Client: How does the starting design sit on its target, a Bacillota protein containing a transcriptional coactivator p15 (PC4) C-terminal domain?

Target: MKDFSYEVTERIAVISRSADGKNTLELNRISYNGRPAKLDLRRWSREPGEEPRMHKGITLTDEEAAELGSVLVENRII

Starting design: MSKAMIALIRVFVEIWASKPGLSPRQRRRLERLLDRVERLVDEYERARGLSAAEEEEYRREIREGLSAAFRVAYGN

The two are predicted to dock like this:
């Protein structure tokens, strides 16, 4: 479908990966449908010879991410 | 600290370092605080054989640095 597009503009971190390496939880900056890029925490899968597939995740504004960081620190999660 | 936690800390450092609208003095203070956090994280990742007390000291210093940095960027 050409009505939906995305571009990973920055690869920030792989948060976790499955034992076979095919499934990851990743933190990236992603531009959806040509819009300014936002922080994206999301699961991905890949098979040999195929493009990676997006799965469930959440997009955060920089302000939301900044507040999340403060909350994690305040609650000693970090 | 897990690899995931370290990755999150580095993200927070990057986001907070990029906060616009800070005075030159605030920018310098923020950069010093975040540089220290990054050094502590780098030292932690390189460390081997840390005791429980040493682990907790790293976590405490990183938390303190992040808290101070957030206050500079967003609290004033």
């Amino acid at each position: 479908m050409k009505d939906f597009s995305y571009e990973v503009t920055e690869r920030i971190a792989v948060i976790s990966r499955s034992a076979d390496g095919k499934n990851t939880l990743e933190l990236n900056r992603i531009s959806y449908n040509g819009r300014p890029a936002k922080l994206d925490l999301r699961r991905w899968s890949r098979e040999p010879g195929e493009e990676p597939r997006m799965h469930k995740g959440i997009t955060l504004t920089d302000e939301e991410a900044a507040e999340l960081g403060s909350v994690l620190v305040e609650n000693r999660i970090i | 600290m897990s690899k995931a936690m370290i990755a999150l800390i580095r993200v927070f450092v990057e986001i907070w370092a990029s906060k616009p609208g800070l005075s030159p003095r605030q920018r310098r203070r923020l950069e010093r605080l975040l540089d220290r956090v990054e050094r502590l994280v780098d030292e932690y990742e390189r460390a081997r054989g840390l005791s429980a007390a040493e682990e907790e000291e790293y976590r405490r210093e990183i938390r303190e640095g992040l808290s101070a940095a957030f206050r500079v960027a967003y609290g004033n």

Consultant: All structures and binding effects here are computed predictions, with no laboratory measurement behind them. This 76-residue minibinder docks through its first and third helices. On the first, binder A4 and V11 meet the target's strands, M5 and I9 meet its C-terminal tail, and F12, I15 and W16 lie against the target helix spanning A66 to V73. On the third, binder L66, F70 and Y74 cover that same helix, while R59 and R63 hold the tail.

Each round is compared with the working design, the best so far, and only improvements carry forward.

Client: What does R to Y at position 59 do?

Consultant: Predicted affinity decreases sharply. Binder R59 hydrogen-bonds to the backbone of target I77, and with tyrosine the complex has no reliable placement. A long, flexible, positive side chain probably suits the target's chain end better than a ring.

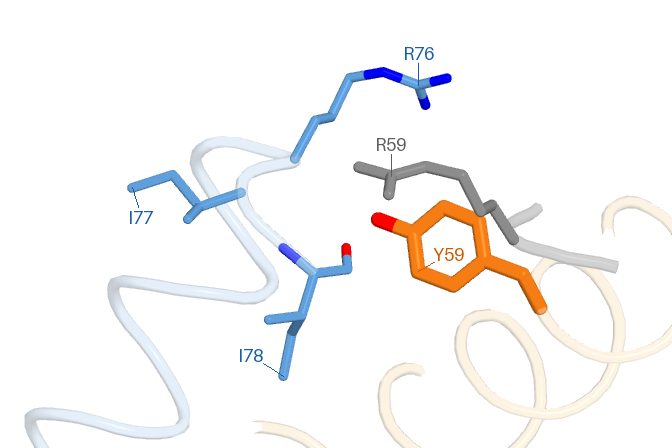
R to Y at binder position 59 near target R76, I77 and I78, with the old side chain gray, the new orange and the target's residues blue. Dashes in these pictures mark polar contacts in a single prediction; the text follows the consensus of the predictions, so the two can differ.

Client: And E to R at position 14, with F to H at position 70?

Consultant: Predicted binding is stronger, and this becomes the working design. Binder E14 sat near the like-charged target E10; arginine forms a salt bridge there, although it is close to positive target R29. Histidine rests on target S70 as phenylalanine did. The charge reversal is a plausible cause, but the pair doesn't separate the edits.

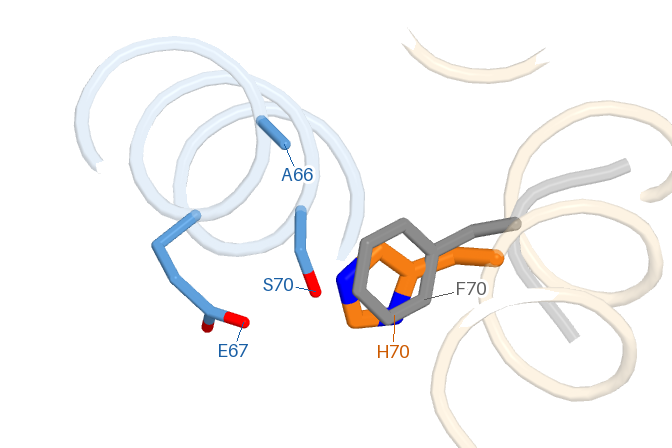
F to H at binder position 70, beside target A66, E67 and S70.

Client: What about H to Y at position 70?

Consultant: The modelled interface improves, so the working design takes the tyrosine. It stays against target S70 and adds a hydrogen bond to target E67. Either the hydroxyl or the larger ring could be responsible.

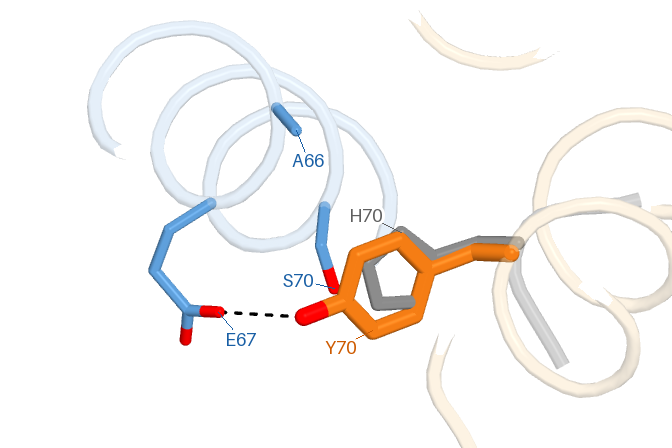
H to Y at binder position 70, beside target A66, E67 and S70.

Client: Suppose we make L to V at position 8 and L to N at position 66?

Consultant: That is expected to be a much weaker binder. Binder L8 only grazed target L27, while binder L66 lay on target V73. The pose shifts, putting the valine on target I15 and the asparagine on target I78, and binder V11 leaves target I12 and L39. A polar amide may be a poor cover for V73, though either edit could contribute.

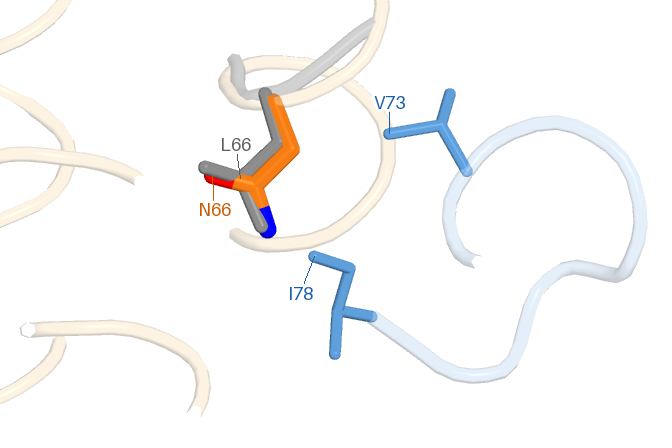
L to N at binder position 66 near target V73 and I78, with the old binder superimposed on the new pose.

Client: How does F to L at position 12 fare?

Consultant: Predicted affinity falls steeply. Binder F12 spans target G69, L72 and I78, whereas leucine reaches only G69. Glycine leaves room on a helix surface, and the ring seems to fill it while reaching the hydrophobic residues beyond.

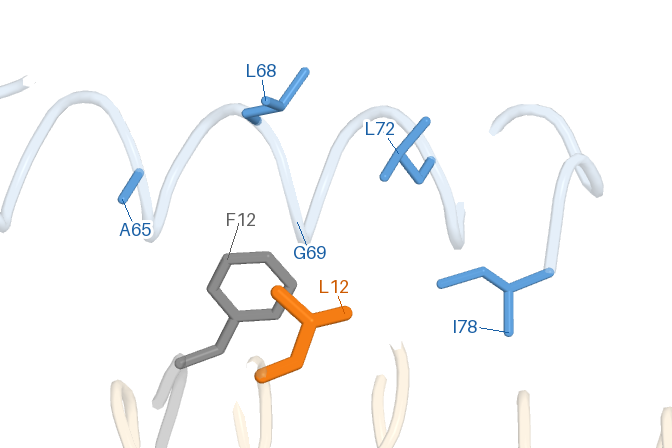
F to L at binder position 12, among target A65, L68, G69, L72 and I78.

Client: And W to F at position 16?

Consultant: Predicted binding is essentially unchanged, so tryptophan stays. It contacts target A66, G69 and S70 and hydrogen-bonds to the A66 backbone. Phenylalanine keeps just the A66 packing, but binder R63 gains target V73 and binder Y70 gains target A66, which may compensate.

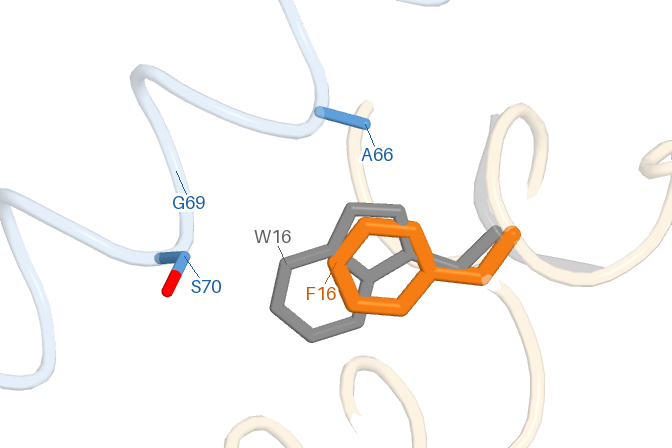
W to F at binder position 16, facing target A66, G69 and S70.

Client: What comes of R to N at position 14 with Y to I at position 74?

Consultant: The modelled interface deteriorates severely. The edits remove the charge that pairs with target E10 and the ring that rests on target A66, and no trustworthy pose emerges. Either loss could matter.

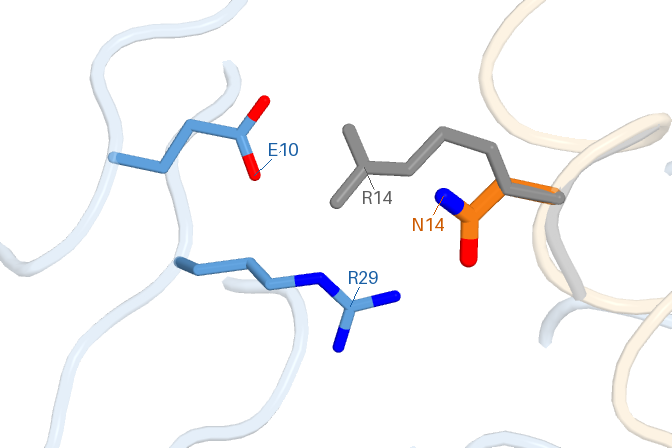
R to N at binder position 14, overlaid in a shared pose near target E10 and R29.

Client: How about W to Y at position 16 and L to V at position 30?

Consultant: Predicted affinity increases, and both edits join the working design. Tyrosine keeps tryptophan's packing and backbone hydrogen bond at target A66, and also bonds to the backbone of target S70. The neighboring gains seen with phenylalanine return, so a smaller ring that still hydrogen-bonds may combine both advantages. Binder position 30, in the second helix, has no lasting target contact, but an indirect contribution remains possible.

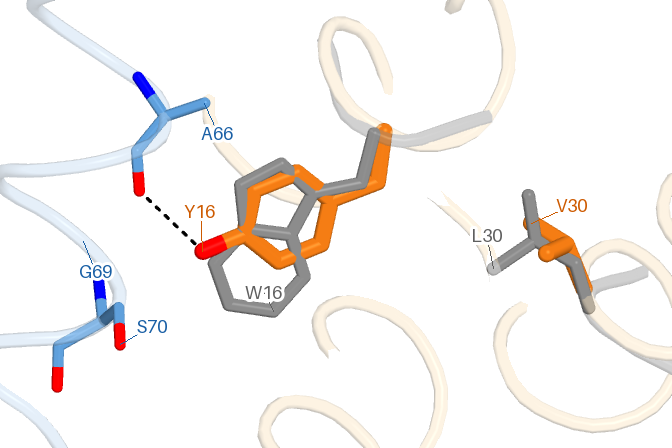
W to Y at binder position 16 and L to V at position 30, with target A66, G69 and S70.

Client: What of S to R at position 18 with E to N at position 38?

Consultant: Predicted affinity holds about level, and neither is kept. These positions, in the binder's first and second helices, make no consistent target contact before or after.

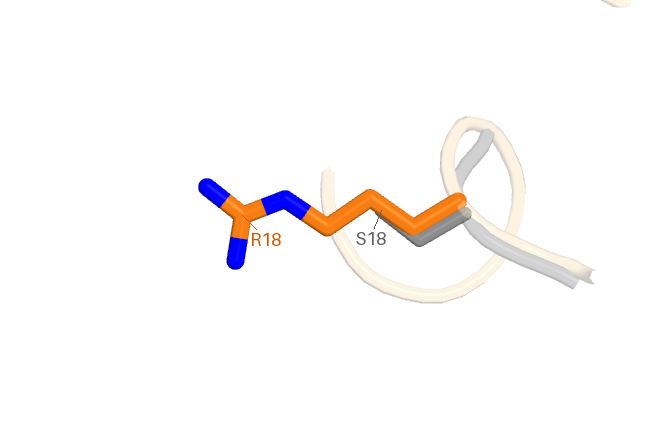
S to R at binder position 18, with no target residue close enough to draw.

Client: And R to L at position 14?

Consultant: Predicted binding is far weaker. The salt bridge to target E10 goes, and leucine merely brushes target I12. Binder V11 also moves from target I12 and L39 to L27, suggesting that the charge pair helps position the first helix.

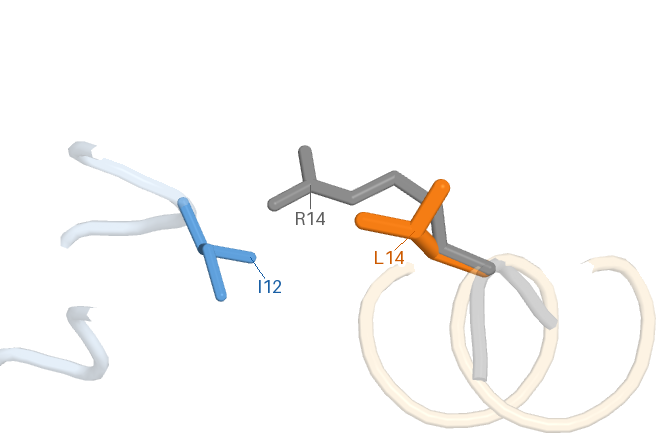
R to L at binder position 14 near target I12, with the old binder superimposed on the new pose.

Client: What does S to R at position 18 do alone?

Consultant: The modelled interface is much the same, so serine remains. Neither side chain engages the target steadily, and the earlier pair now looks like two neutral edits.

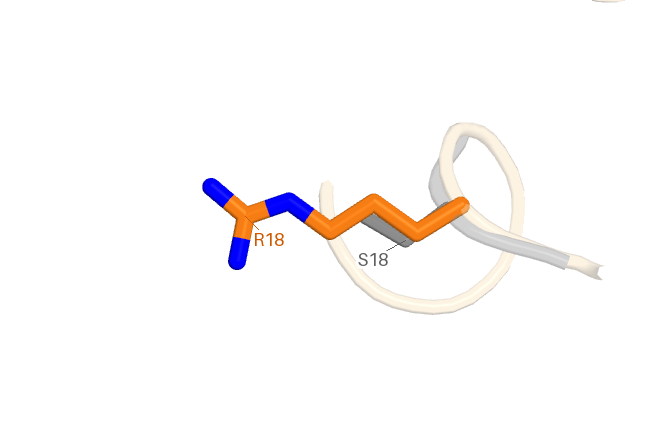
S to R at binder position 18, with no target residue in range.

Client: How do A to E at position 4 and A to P at position 7 turn out?

Consultant: Predicted affinity drops greatly. Binder A4 skimmed the target strand from A13 to I15, and binder A7 sat on target I12. Glutamate finds no stable partner, while proline only lightly touches target V14 and I15. Proline may distort the helix, or the charge may suit this hydrophobic strand poorly.

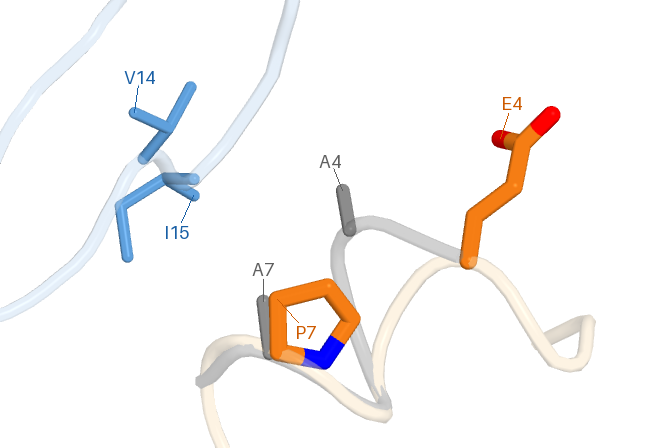
A to E at binder position 4 and A to P at position 7 near target V14 and I15, with the old binder superimposed on the new pose.

Client: And I to V at position 9 with Y to F at position 70?

Consultant: Predicted binding hardly moves, and the working design stands. The shorter valine nearly loses target I78. Phenylalanine gives up the hydrogen bond to target E67 but packs against target A66, E67 and S70. That suggests tyrosine's earlier advantage over histidine owes more to the ring than the hydroxyl.

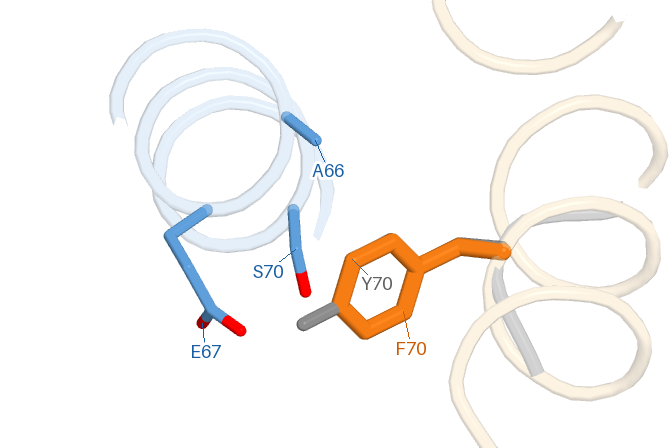
Y to F at binder position 70, beside target A66, E67 and S70.

Client: What about K to P at position 3 and R to E at position 14?

Consultant: This is expected to be a weaker binder. Binder position 3 stays clear of the target. Glutamate at 14 again faces the like charge of target E10, but forms a salt bridge with target R29. That alternative partner may explain why the decline is milder than with leucine, although the proline's share is unknown.

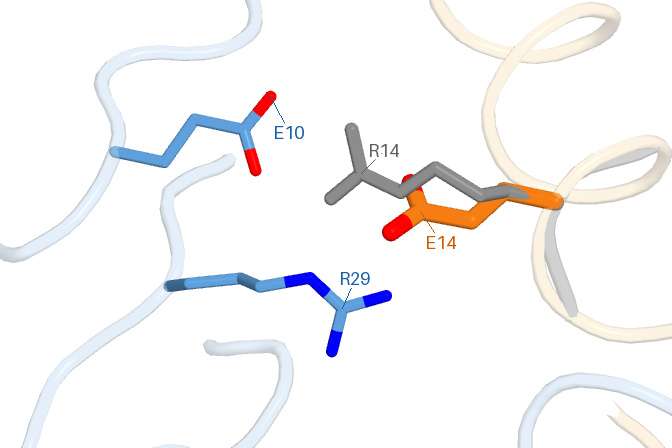
R to E at binder position 14, near target E10 and R29.

Client: Suppose we make L to Q at position 66 and Y to H at position 70?

Consultant: The modelled interface deteriorates greatly. Binder L66 covered target V73 and binder Y70 met target A66, E67 and S70; the variant cannot be placed with confidence. Histidine was accommodated earlier, which casts suspicion on the polar glutamine without isolating it.

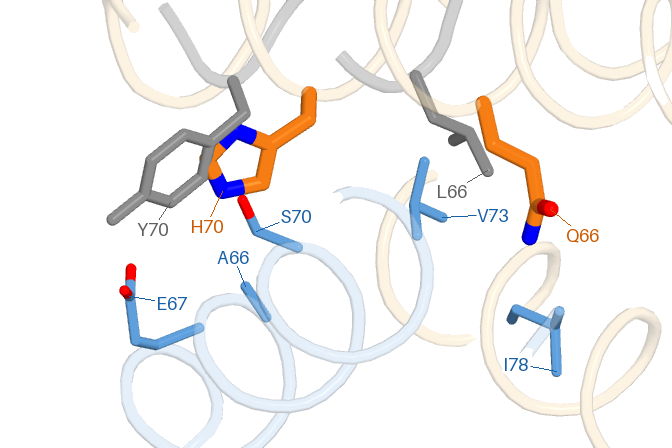
L to Q at binder position 66 and Y to H at position 70, with target A66, E67, S70, V73 and I78.

Client: And I to H at position 15 with Y to K at position 70?

Consultant: Predicted binding is much weaker. Binder I15 rested on target D62 and A66, with binder Y70 also covering A66, and the docking now becomes uncertain. Both replacements are more polar and may cover this helix face poorly, even with acidic residues nearby.

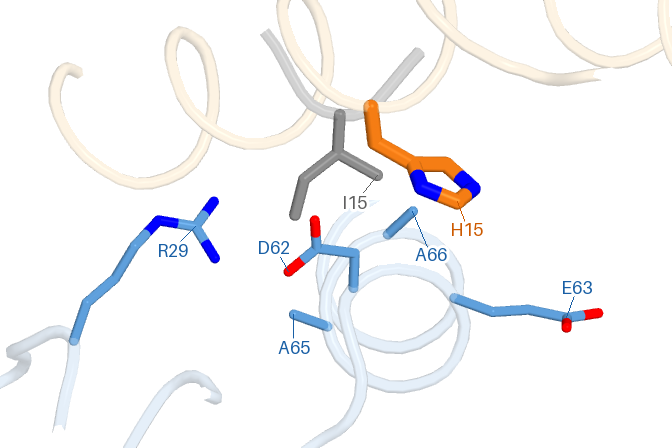
I to H at binder position 15, near target R29, D62, E63, A65 and A66.

Client: What follows from L to Q at position 8 and Y to F at position 74?

Consultant: There is a large decrease in predicted affinity. Binder L8 lay at the edge of target L27 and L72, and binder Y74 on target A66. The binder now docks differently, with glutamine hydrogen-bonding to the backbone of target G49 and E50, and phenylalanine on target A19 and D20. These new contacts don't explain why the original site is abandoned.

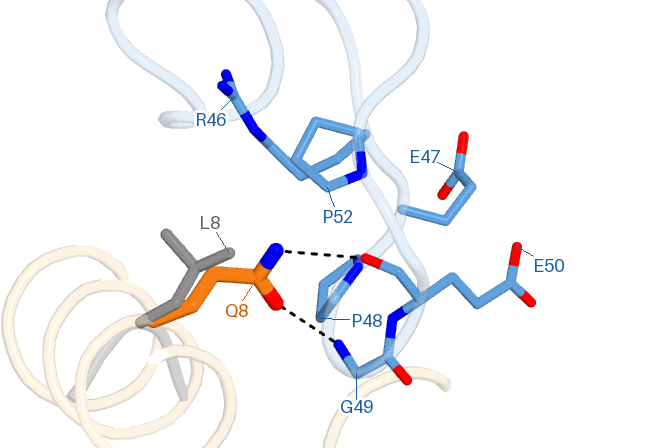
L to Q at binder position 8 near target R46 to G49, E50 and P52, with the old binder superimposed on the new pose.

Client: How about Y to G at position 16 and R to S at position 63?

Consultant: A far weaker binder is expected. Glycine removes the ring that bonded to the target helix. Serine is probably too short to replace binder R63, which lay along target V73, R76 and I78 and hydrogen-bonded to the I78 backbone. With both gone, no dependable pose is found.

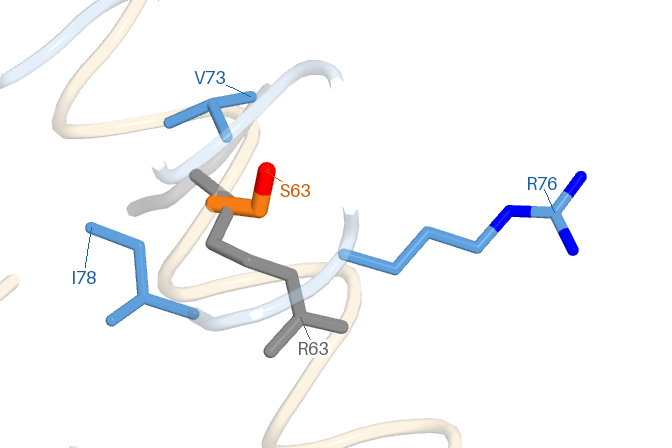
R to S at binder position 63, near target V73, R76 and I78.

Client: And F to Y at position 12?

Consultant: Predicted affinity decreases drastically. Tyrosine hydrogen-bonds to the backbone of target A65 and G69, but loses phenylalanine's packing on target L72 and I78, and binder V11 leaves target I12 and L39. Accommodating the hydroxyl seems to cost more hydrophobic contact than the new bonds repay.

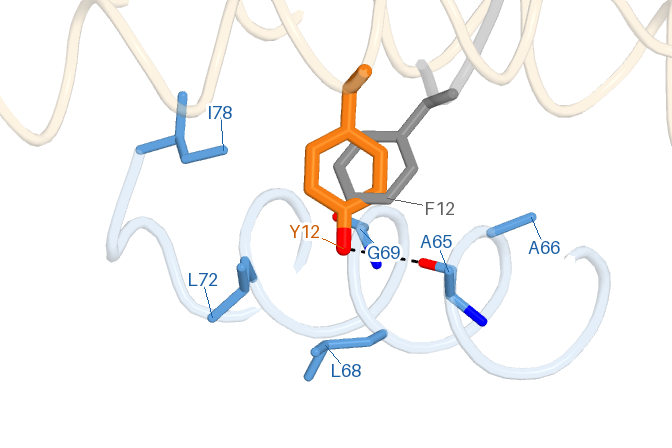
F to Y at binder position 12, among target A65, A66, L68, G69, L72 and I78.

Client: Which design is best overall?

Consultant: The working design with E to R at position 14, W to Y at position 16, L to V at position 30 and F to Y at position 70. Its predicted binding is far stronger than the start's, and its interface is modelled with confidence.

Final design: MSKAMIALIRVFVRIYASKPGLSPRQRRRVERLLDRVERLVDEYERARGLSAAEEEEYRREIREGLSAAYRVAYGN

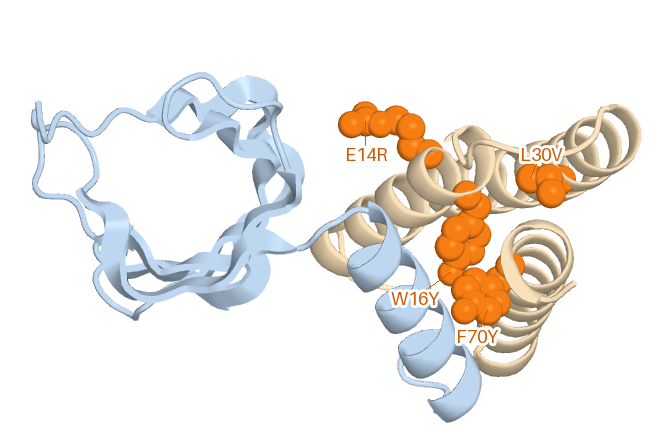
The final complex, target pale blue and binder pale orange, with side chains that differ from the start as orange spheres.

Client: So what does this target want from a binder?

Consultant: The predictions favor hydrophobic cover for the target helix, with polar anchors around it. Single edits support binder F12 against target G69, L72 and I78, R14 pairing with target E10, and R59 at the tail's backbone. They also favor tyrosine over histidine at binder position 70, where phenylalanine appears comparable. Binder position 16 suits an aromatic ring, preferably tyrosine bonding to the target helix backbone.

Paired edits suggest, less firmly, keeping binder A4 and A7 small, L8, I15 and L66 hydrophobic, R63 long and positive, and Y74 in place. Binder V11 on target I12 and L39 is a useful sign of good seating, while binder positions 18 and 38 seem to matter little.

The predictions argue against shrinking binder F12 or giving it a hydroxyl, removing the charge at 14, putting a ring at 59, and probably introducing proline within the first helix or polar residues at the hydrophobic contacts.